# An antibody Fv against a DUF1064 domain-containing protein

The binder covers an exposed β-strand of the target, a DUF1064 domain-containing protein, together with the glycine-rich loop leading into it and the end of a nearby helix.

Target sequence: MRANTLLALGRLKPGQMNKTETAYRDHLRALKAAGEVLDFRFEAITLKLAQDLRYTPDFFVLKPDGSIEFHEVKGSRAIFRDDAKAKCKMCAQLNQWATLIVVYPRRKKDGGGWEYETFEPSNLW

Starting heavy and light chains: VH: EVQLVESGGGVVQPGGSLRLSCAASGFFLDNLAIHWVRQAPGKGLEWVSVIIVQFNTYYYADSVKGRFSISRDDSKNSLYLQMNSLRTEDTALYYCAKGPEPDPKSSPLGRWVMDVWGQGTTVTVSS VL: QSVLTQPPSASGTPGQRVTISCSGSSSKFGKLEMNWYQQLPGTAPKLLIYSNDERPSGVPDRFSGSKSGTSASLAISGLQSEDEADYYCAAQYRPHRTVFGGGTKLTVL

Co-folded model of the target and the binder:
């Protein structure tokens, strides 16, 4: 799945960020300033998962080694429902040229920061 | 002299909890990746978790996700591994290990090498 | 099972050259850098090779690493009795996850 998928799906402009996405964008800015991220963009790509099923990850992230990551920001694990999980699993399976990561904010009482969860494609078949 | 020293291991029943410590001396943790790696008796090495201290980001192996959590105490230059809902398959020698300090002249990819290991602390989960 | 496959054992006599293989099960393994760790009996692992073929200070030059495609190899020339140990290949498998091979027990006869 390559950049021409972006053009075929016709994403014209990104939507607005919620508070958690805004906080994560600021985290990505810090990573970019430190050289851990080369570039990133909010809602840069919409992926076709199936006929009439599309998915736009929150962030497209380019790593210094040239690898591509999609970061999906969720406010908590409780909000991350089964239908969204299914889309993430499909995305990871269909787009193995990139890595899908779901990101959760840690609570202030637990020291803050971010917890990452990777959705790996199934290769056990 | 650069050292990592683990402590807090012991014997616990299934379902119990234990908190391991990883204390660093001779260097500061603040720019490093710090890993927990375990080794069940007679078995190989299994990666457990990592914290990227500079960015306060945390990753866990699927086998421990939701049960184990890393915390930090910067005043003691130490990290902790809180282990809850322990199972017999968690029985192992637990090591902490560090990546090298980032070099601005080098690729940041080298930070994931584990160049210093502690001697480990033993966790036994049995009834 | 492990993403990285090693033979469970290897053996040689003093002075011989021994190789230990490490094979990745995914095409993404071809882009990854391989590290090797030595674990002497009763001790913590020690970094032996990093970035496919680099030796840390203090590691003898009779230890060498290589990688071609999805396969990596550790070679020990001039085998010595103190080389009897377990050897693990490892890679940073994205993101930020380290994967170890199953380990190879080297016996020096």
């Amino acid at each position: 799945m390559r950049a021409n998928t972006l053009l075929a799906l016709g994403r014209l402009k990104p939507g607005q960020m919620n508070k958690t996405e805004t906080a994560y964008r600021d985290h990505l800015r810090a990573l970019k300033a430190a050289g851990e991220v080369l570039d990133f963009r909010f809602e840069a790509i919409t992926l076709k998962l199936a006929q009439d099923l599309r998915y736009t990850p929150d962030f497209f992230v380019l790593k210094p080694d040239g690898s591509i990551e999609f970061h999906e920001v969720k406010g908590s694990r409780a909000i991350f429902r089964d239908d969204a999980k299914a889309k993430c699993k499909m995305c990871a399976q269909l787009n193995q040229w990139a890595t899908l990561i779901v990101v959760y904010p840690r609570r202030k009482k637990d020291g803050g920061g971010w917890e990452y969860e990777t959705f790996e494609p199934s290769n056990l078949w | 002299e650069v050292q990592l020293v683990e402590s807090g291991g012991g014997v616990v029943q299934p379902g119990g909890s234990l908190r391991l410590s990883c204390a660093a001396s001779g260097f500061f943790l603040d720019n490093l990746a710090i890993h927990w790696v375990r080794q069940a008796p007679g078995k190989g090495l299994e990666w457990v978790s990592v914290i990227i201290v500079q960015f306060n980001t945390y990753y866990y192996a699927d086998s421990v996700k939701g049960r184990f959590s890393i915390s930090r105490d910067d005043s003691k230059n130490s990290l902790y591994l809180q282990m809850n809902s322990l199972r017999t398959e968690d029985t192992a020698l637990y090591y902490c290990a560090k990546g090298p300090e980032p070099d601005p002249k080098s690729s940041p990819l080298g930070r994931w090498v584990m160049d210093v290991w502690g001697q480990g602390t033993t966790v036994t989960v049995s009834s | 099972q492990s993403v990285l496959t090693q033979p469970p054992s290897a053996s040689g006599t003093p002075g011989q050259r021994v190789t230990i293989s490490c094979s990745g099960s995914s095409s993404k393994f071809g882009k990854l850098e391989m590290n090797w760790y030595q674990q002497l009996p009763g001790t913590a692992p020690k970094l032996l090779i990093y970035s496919n073929d680099e030796r840390p200070s203090g590691v003898p030059d009779r230890f060498s690493g290589s990688k071609s495609g999805t396969s990596a190899s550790l070679a020990i020339s001039g085998l010595q009795s103190e080389d009897e140990a377990d050897y693990y290949c490892a890679a940073q498998y994205r993101p930020h996850r380290t994967v170890f091979g199953g380990g190879t027990k080297l016996t020096v006869l």

Residues are numbered sequentially along each chain, not by an antibody scheme. All structures and effects on binding are computed, reflecting how a prediction model judges the interface, and none is measured. Each candidate is made from, and compared with, the working design, the best so far.

## Candidate 1

Q: What do heavy-chain p.Tyr59Trp and light-chain p.Pro95Ala do? Tyr59 rests on target Tyr116, and Pro95 on target Thr99, Ile101 and Thr118.

A: Predicted affinity falls sharply, and the starting design stays. No reliable binding mode emerges. The larger ring may fit poorly, or CDR-L3 may need proline's rigidity, but the pairing hides which matters.

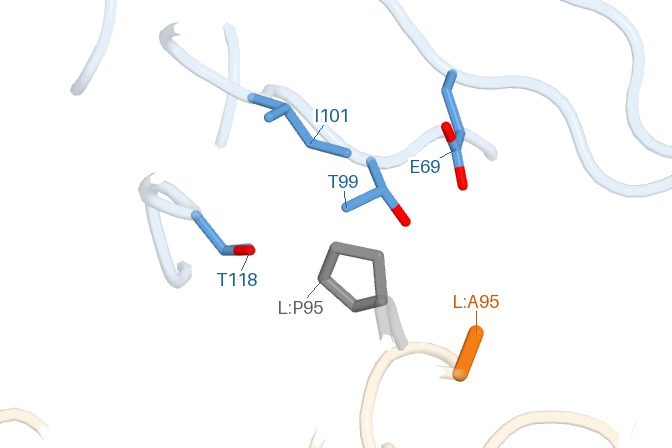
Light-chain p.Pro95Ala near target Thr99, Ile101 and Thr118, with the old side chain gray, the new one orange and target residues blue. These views use one predicted model apiece and draw its polar contacts as dashes; the discussion ignores those that don't recur across predictions.

## Candidate 2

Q: How do heavy-chain p.Tyr58Trp and p.Arg111Lys fare? Tyr58 packs against target Arg106 and shares backbone hydrogen bonds with target Trp114 and Tyr116. Arg111 forms a salt bridge with target Glu36.

A: The modelled interaction gets much weaker, so both are dropped. The complex cannot be placed with confidence. Tryptophan might crowd the paired strands, or lysine might engage Glu36 less well than arginine's broad guanidinium group.

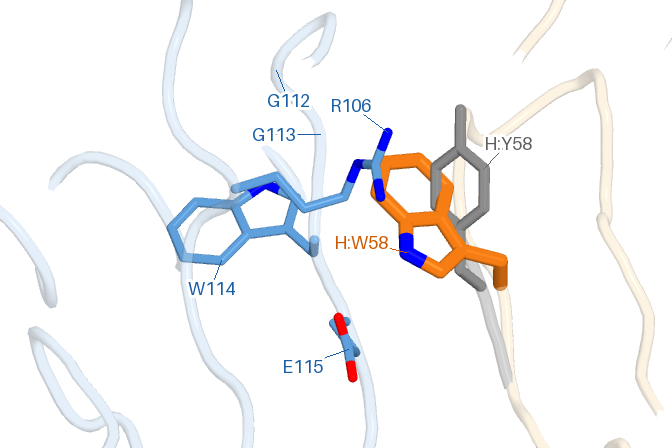
Heavy-chain p.Tyr58Trp, overlaid on the earlier pose, near target Arg106 and Trp114.

## Candidate 3

Q: What follows from light-chain p.Lys31Arg and p.His96Tyr? Lys31 has no lasting target contact, and His96 only grazes target Lys63.

A: Predicted affinity rises, and this becomes the working design. Tyr96 hydrogen-bonds to Lys63 and packs against target Tyr116, while Arg31 stays unengaged. Light-chain Arg94 loses target Ser67, and Pro95 loses target Thr118. Tyrosine's longer reach plausibly explains the gain, though the changes are not separated.

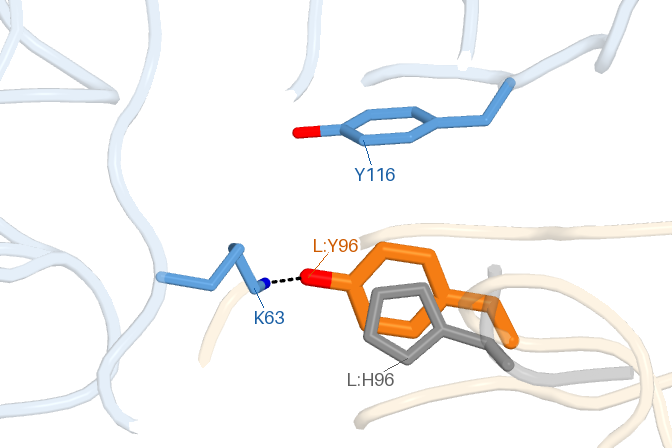
Light-chain p.His96Tyr with target Lys63 and Tyr116.

## Candidate 4

Q: What about heavy-chain p.Arg111Tyr with light-chain p.Arg31Lys? Arg111 pairs with target Glu36, while Arg31 makes no steady contact.

A: This candidate is predicted to bind far more weakly and is discarded. Its placement on the target is uncertain. Tyrosine cannot form the salt bridge, a likelier cause than the return to the original lysine.

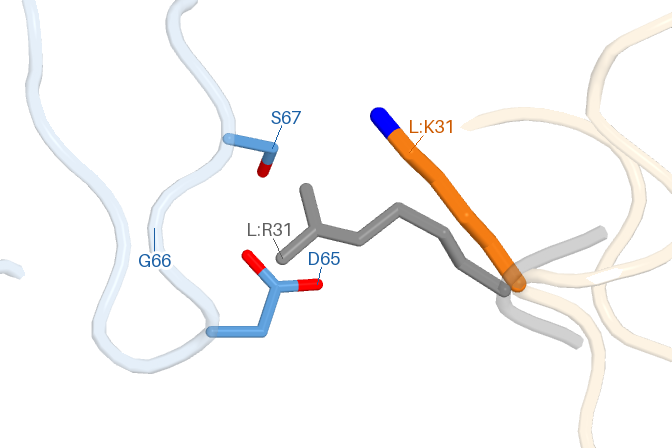
Light-chain p.Arg31Lys, overlaid on the earlier pose, near target Asp65, Gly66 and Ser67.

## Candidate 5

Q: What do heavy-chain p.Glu101Arg and p.Gly110Arg bring? Neither original CDR-H3 residue touches the target consistently.

A: The pair is predicted to be beneficial and joins the working design. Neither arginine makes a steady contact, so contacts do not explain the gain. Added positive charge or an altered loop shape might contribute.

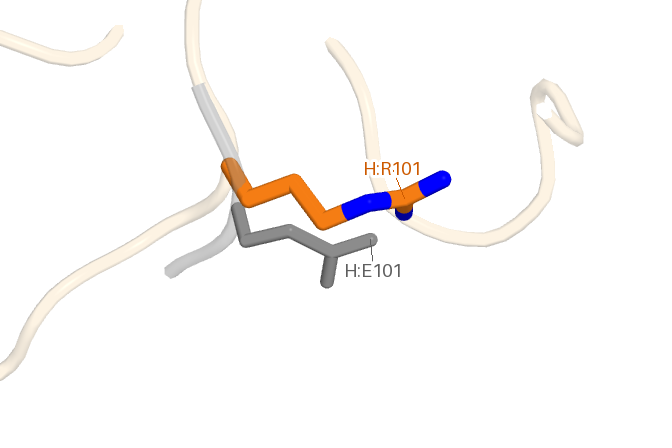
Heavy-chain p.Glu101Arg, with no target residue close enough to draw.

## Candidate 6

Q: What happens with heavy-chain p.Asn56Ile and p.Tyr58Ile? Asn56 hydrogen-bonds to the backbone of target Gly111 and Gly112, touches Gly113 and pairs backbones with Trp114. Tyr58 lies against target Arg106 and pairs with the strand.

A: The modelled interaction gets weaker, and neither change is kept. Backbone pairing and Arg106 packing survive, and heavy-chain Phe55 and Pro108 gain contacts with target Ala30 and Asp65, respectively. Ile56 rests on the glycine loop but cannot replace asparagine's side-chain hydrogen bonds, which may be the cost.

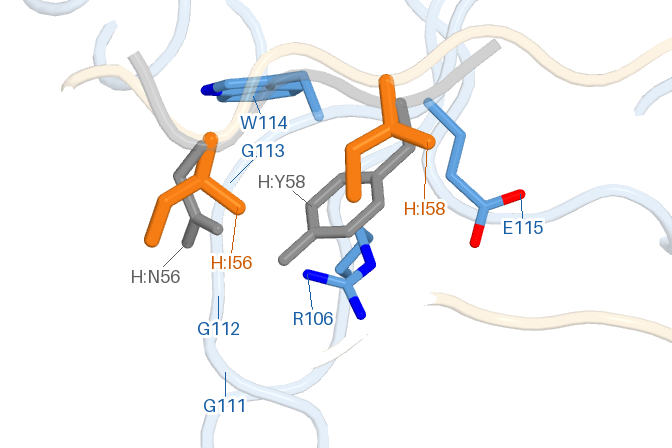
Heavy-chain p.Asn56Ile and p.Tyr58Ile beside target Arg106 and Gly111 through Glu115.

## Candidate 7

Q: What does light-chain p.Tyr96Ile do? In the working design, Tyr96 hydrogen-bonds to target Lys63 and Glu69 and packs against Ile101 and Tyr116.

A: Predicted affinity drops steeply, so tyrosine stays. Ile96 holds no steady target contact. Hydrophobicity alone seems insufficient here, since isoleucine lacks both the ring's reach and the hydroxyl.

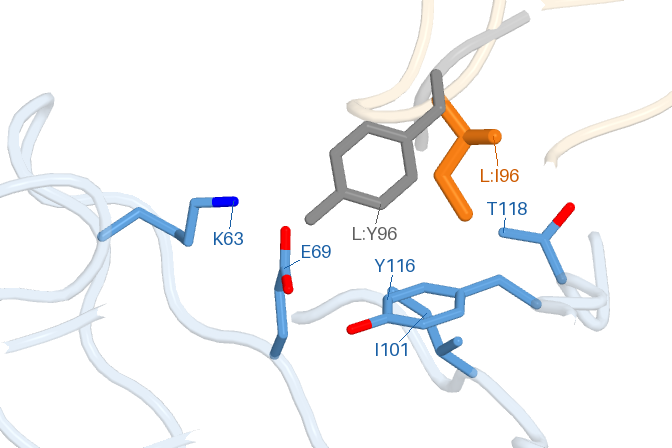
Light-chain p.Tyr96Ile with target Lys63, Glu69, Ile101 and Tyr116.

## Candidate 8

Q: How does heavy-chain p.Asn56His fare? Asn56 hydrogen-bonds to the target's glycine loop and pairs backbones with Trp114.

A: It is predicted to be strongly deleterious and is set aside. No dependable pose is found. Histidine can also hydrogen-bond, so the loop probably needs the particular size and geometry of asparagine's amide.

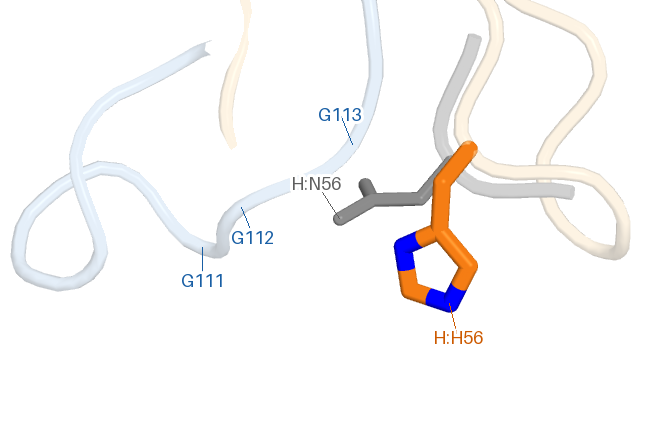
Heavy-chain p.Asn56His beside target Gly111, Gly112 and Gly113.

## Candidate 9

Q: What comes of heavy-chain p.Tyr58Gln with light-chain p.Pro95Arg? Tyr58 contacts target Arg106 and the strand's backbone, while Pro95 sits on target Thr99 and Ile101.

A: Much weaker binding is predicted, leaving the working design unchanged. The model settles on no convincing complex. Losing the ring against Arg106, or replacing compact proline with a long charged residue, could each be responsible.

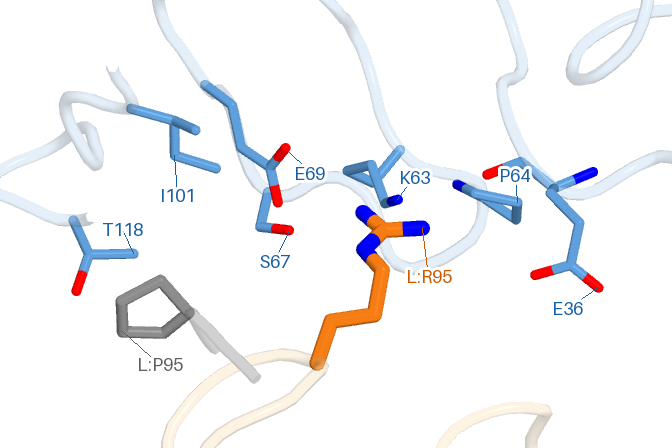
Light-chain p.Pro95Arg, overlaid on the earlier pose, near target Lys63, Glu69, Ile101 and Thr118.

## Candidate 10

Q: What do heavy-chain p.Thr57Asn and p.Tyr58Phe do together? Thr57 touches target Tyr116, and Tyr58 lies against target Arg106 while pairing with the strand.

A: Predicted affinity falls, and the pair is not adopted. Asn57 keeps Tyr116 and adds a hydrogen bond to target His27, while Phe58 retains tyrosine's contacts. The contacts do not account for the decline, though losing threonine's strand-favoring β-branch or tyrosine's hydroxyl might.

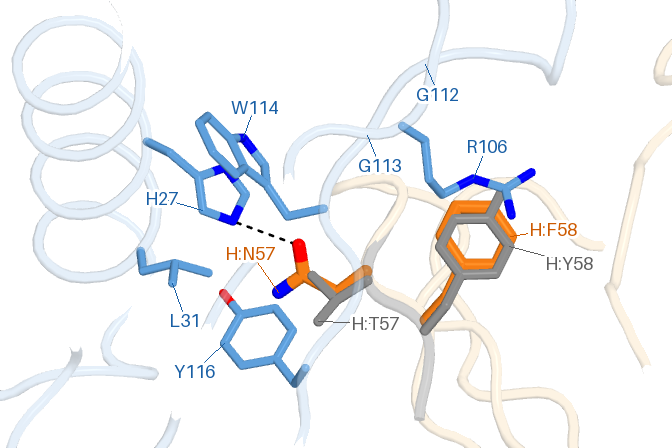
Heavy-chain p.Thr57Asn and p.Tyr58Phe with target His27, Arg106, Trp114 and Tyr116.

## Candidate 11

Q: What is the effect of heavy-chain p.Thr57Ile? Thr57 packs against target Tyr116.

A: The modelled interaction gets stronger, and Ile57 is carried forward. It packs against both Tyr116 and target His27. Isoleucine keeps the β-branch and adds nonpolar surface, apparently filling the space between the target's strand and helix.

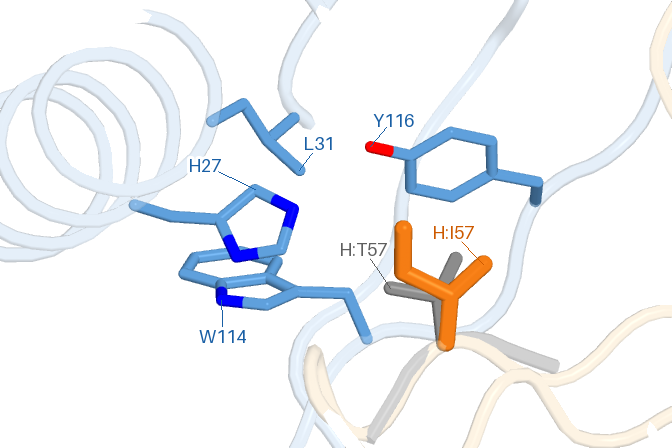
Heavy-chain p.Thr57Ile with target His27, Leu31, Trp114 and Tyr116.

## Candidate 12

Q: How does light-chain p.Arg94Lys fare? Arg94 now lies against target Thr118 and Glu120, forming a salt bridge with the latter.

A: This candidate is predicted to bind more weakly, so arginine remains. Lys94 keeps the salt bridge but loses Thr118, and light-chain Val3 and Tyr93 lose target Trp125. Light-chain Tyr96 regains a hydrogen bond to target Lys63, and heavy-chain Lys65 moves away from like-charged target Arg77. The lost packing seems to outweigh these gains.

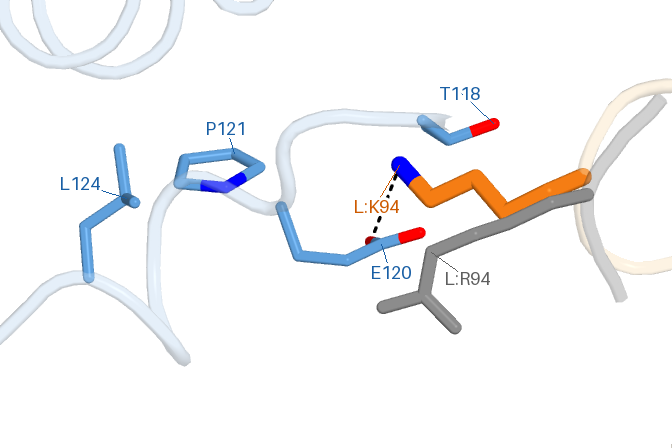
Light-chain p.Arg94Lys with target Thr118 and Glu120.

## Candidate 13

Q: What about light-chain p.Arg94Thr with p.Pro95Gly? Arg94 engages target Thr118 and Glu120, while Pro95 now only brushes target Glu69.

A: The pair is predicted to be highly deleterious and is dropped. No trustworthy binding mode appears. Threonine removes the charge and glycine likely loosens the loop, and either could unseat CDR-L3.

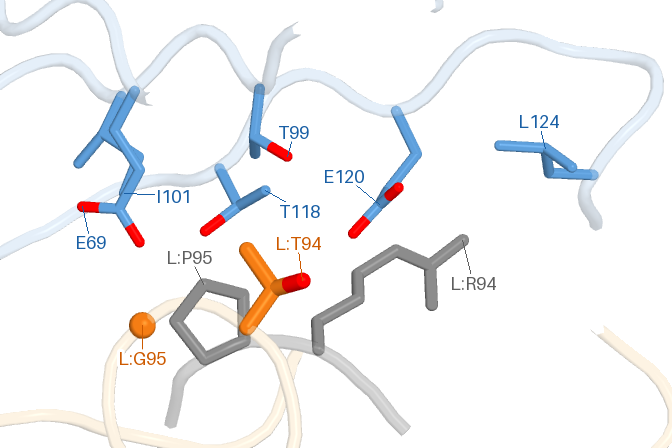
Light-chain p.Arg94Thr and p.Pro95Gly near target Glu69, Thr118 and Glu120.

## Candidate 14

Q: What follows from heavy-chain p.Pro108Gly and p.Trp112Tyr? Neither original residue has a persistent target contact.

A: Tighter binding is predicted, and both enter the working design. The new residues make no steady contact either, though heavy-chain Lys65 no longer sits near target Arg77. Less repulsion might help, but candidate 12 has the same relief without a net gain, so the cause remains unclear.

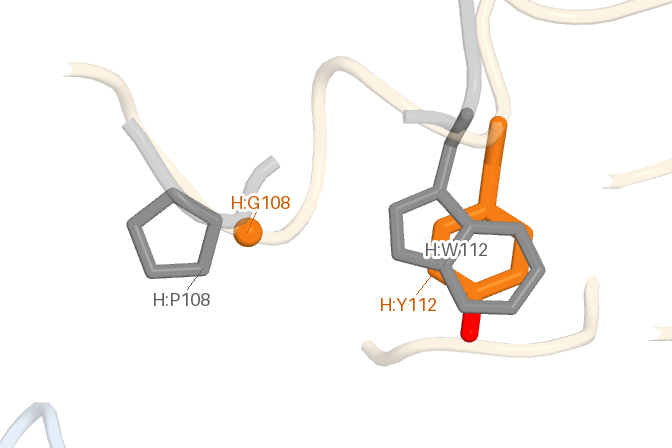
Heavy-chain p.Pro108Gly and p.Trp112Tyr, with no target residue close enough to draw.

## Candidate 15

Q: What do heavy-chain p.Asn56Gly and p.Tyr59Trp do? Asn56 binds the target's glycine loop and Trp114. Tyr59 packs against target Tyr116 and Glu117 and hydrogen-bonds to Thr118.

A: Predicted affinity falls a long way, and neither is retained. Gly56 keeps only the backbone pairing with Trp114. Trp59 spreads across target Ile101 and Tyr116 through Thr118 but loses the hydrogen bond, while light-chain Tyr96 gains one to target Lys63. Broader packing apparently cannot offset the lost polar contacts.

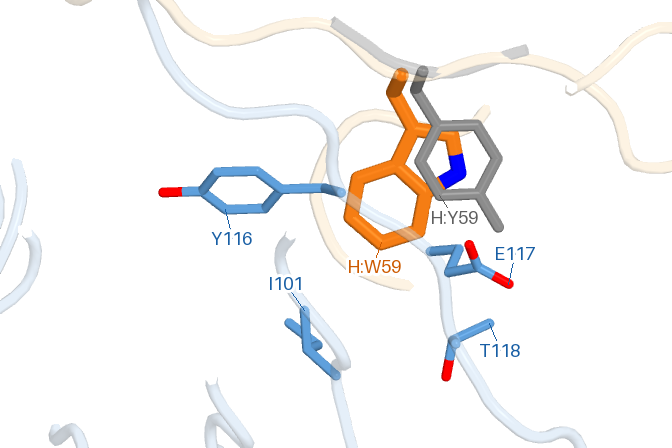
Heavy-chain p.Tyr59Trp with target Ile101, Tyr116, Glu117 and Thr118.

## Candidate 16

Q: How do heavy-chain p.Ile52Asp and light-chain p.Arg94Lys fare? Ile52 has no steady target contact, and Arg94 now just skims target Thr99 and Glu120.

A: The modelled interaction gets far weaker, so the working design stands. Asp52 stays unengaged, while Lys94 touches target Thr118 and forms a salt bridge with Glu120. These contacts do not explain the loss. Lysine alone is already unfavorable in candidate 12, and aspartate may additionally destabilize CDR-H2.

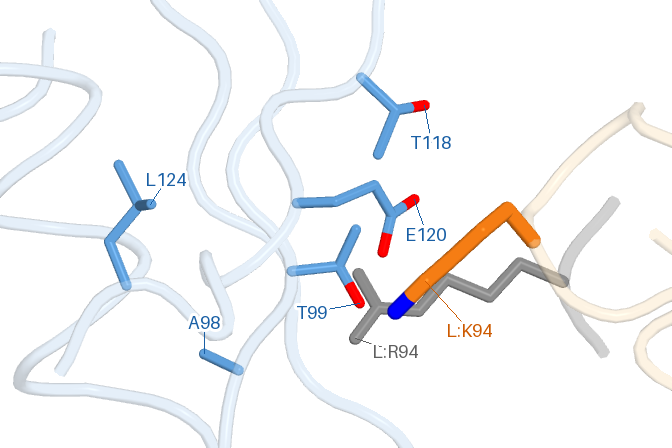
Light-chain p.Arg94Lys with target Thr99, Thr118 and Glu120.

## What this target wants

Candidate 14 is the best overall, with a confidently modelled interface and much tighter predicted binding than the start. It carries heavy-chain p.Thr57Ile, p.Glu101Arg, p.Pro108Gly, p.Gly110Arg and p.Trp112Tyr, plus light-chain p.Lys31Arg and p.His96Tyr.

Final sequences: VH: EVQLVESGGGVVQPGGSLRLSCAASGFFLDNLAIHWVRQAPGKGLEWVSVIIVQFNIYYYADSVKGRFSISRDDSKNSLYLQMNSLRTEDTALYYCAKGPRPDPKSSGLRRYVMDVWGQGTTVTVSS VL: QSVLTQPPSASGTPGQRVTISCSGSSSKFGRLEMNWYQQLPGTAPKLLIYSNDERPSGVPDRFSGSKSGTSASLAISGLQSEDEADYYCAAQYRPYRTVFGGGTKLTVL

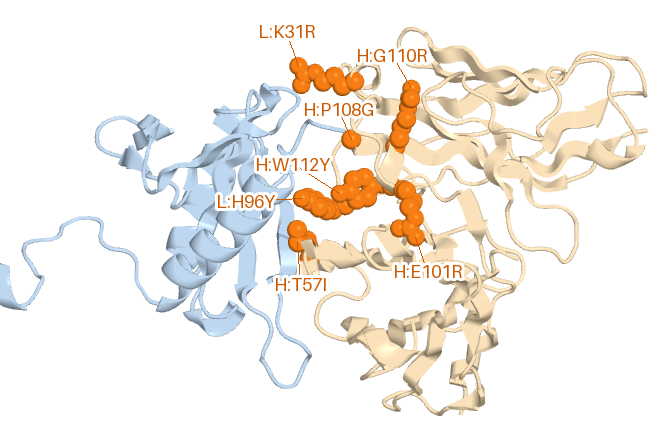
The final complex, target pale blue and binder pale orange, with side chains that differ from the start as orange spheres.

The predictions favor a CDR-H2 that pairs backbones with target Trp114 and Tyr116. On the heavy chain, they favor Asn56's small amide at the glycine loop and nonpolar, β-branched Ile57 against target His27, Leu31 and Tyr116. Tyr58 and Tyr59 appear worth keeping, although they are only ever changed alongside other residues. The same holds for Arg111, whose salt bridge with target Glu36 complements the one between heavy-chain Lys65 and target Glu117. Heavy-chain Phe55 covers the helix end but is never varied.

On the light chain, the predictions favor aromatic Tyr96 against target Tyr116 and, less directly, arginine at 94 and proline at 95. Light-chain Val3, Ser26 and Tyr93 rest on target Trp125.

They argue against replacing heavy-chain Asn56, putting isoleucine at light-chain 96, or swapping light-chain Arg94 for lysine, which preserves the charge but not the predicted affinity.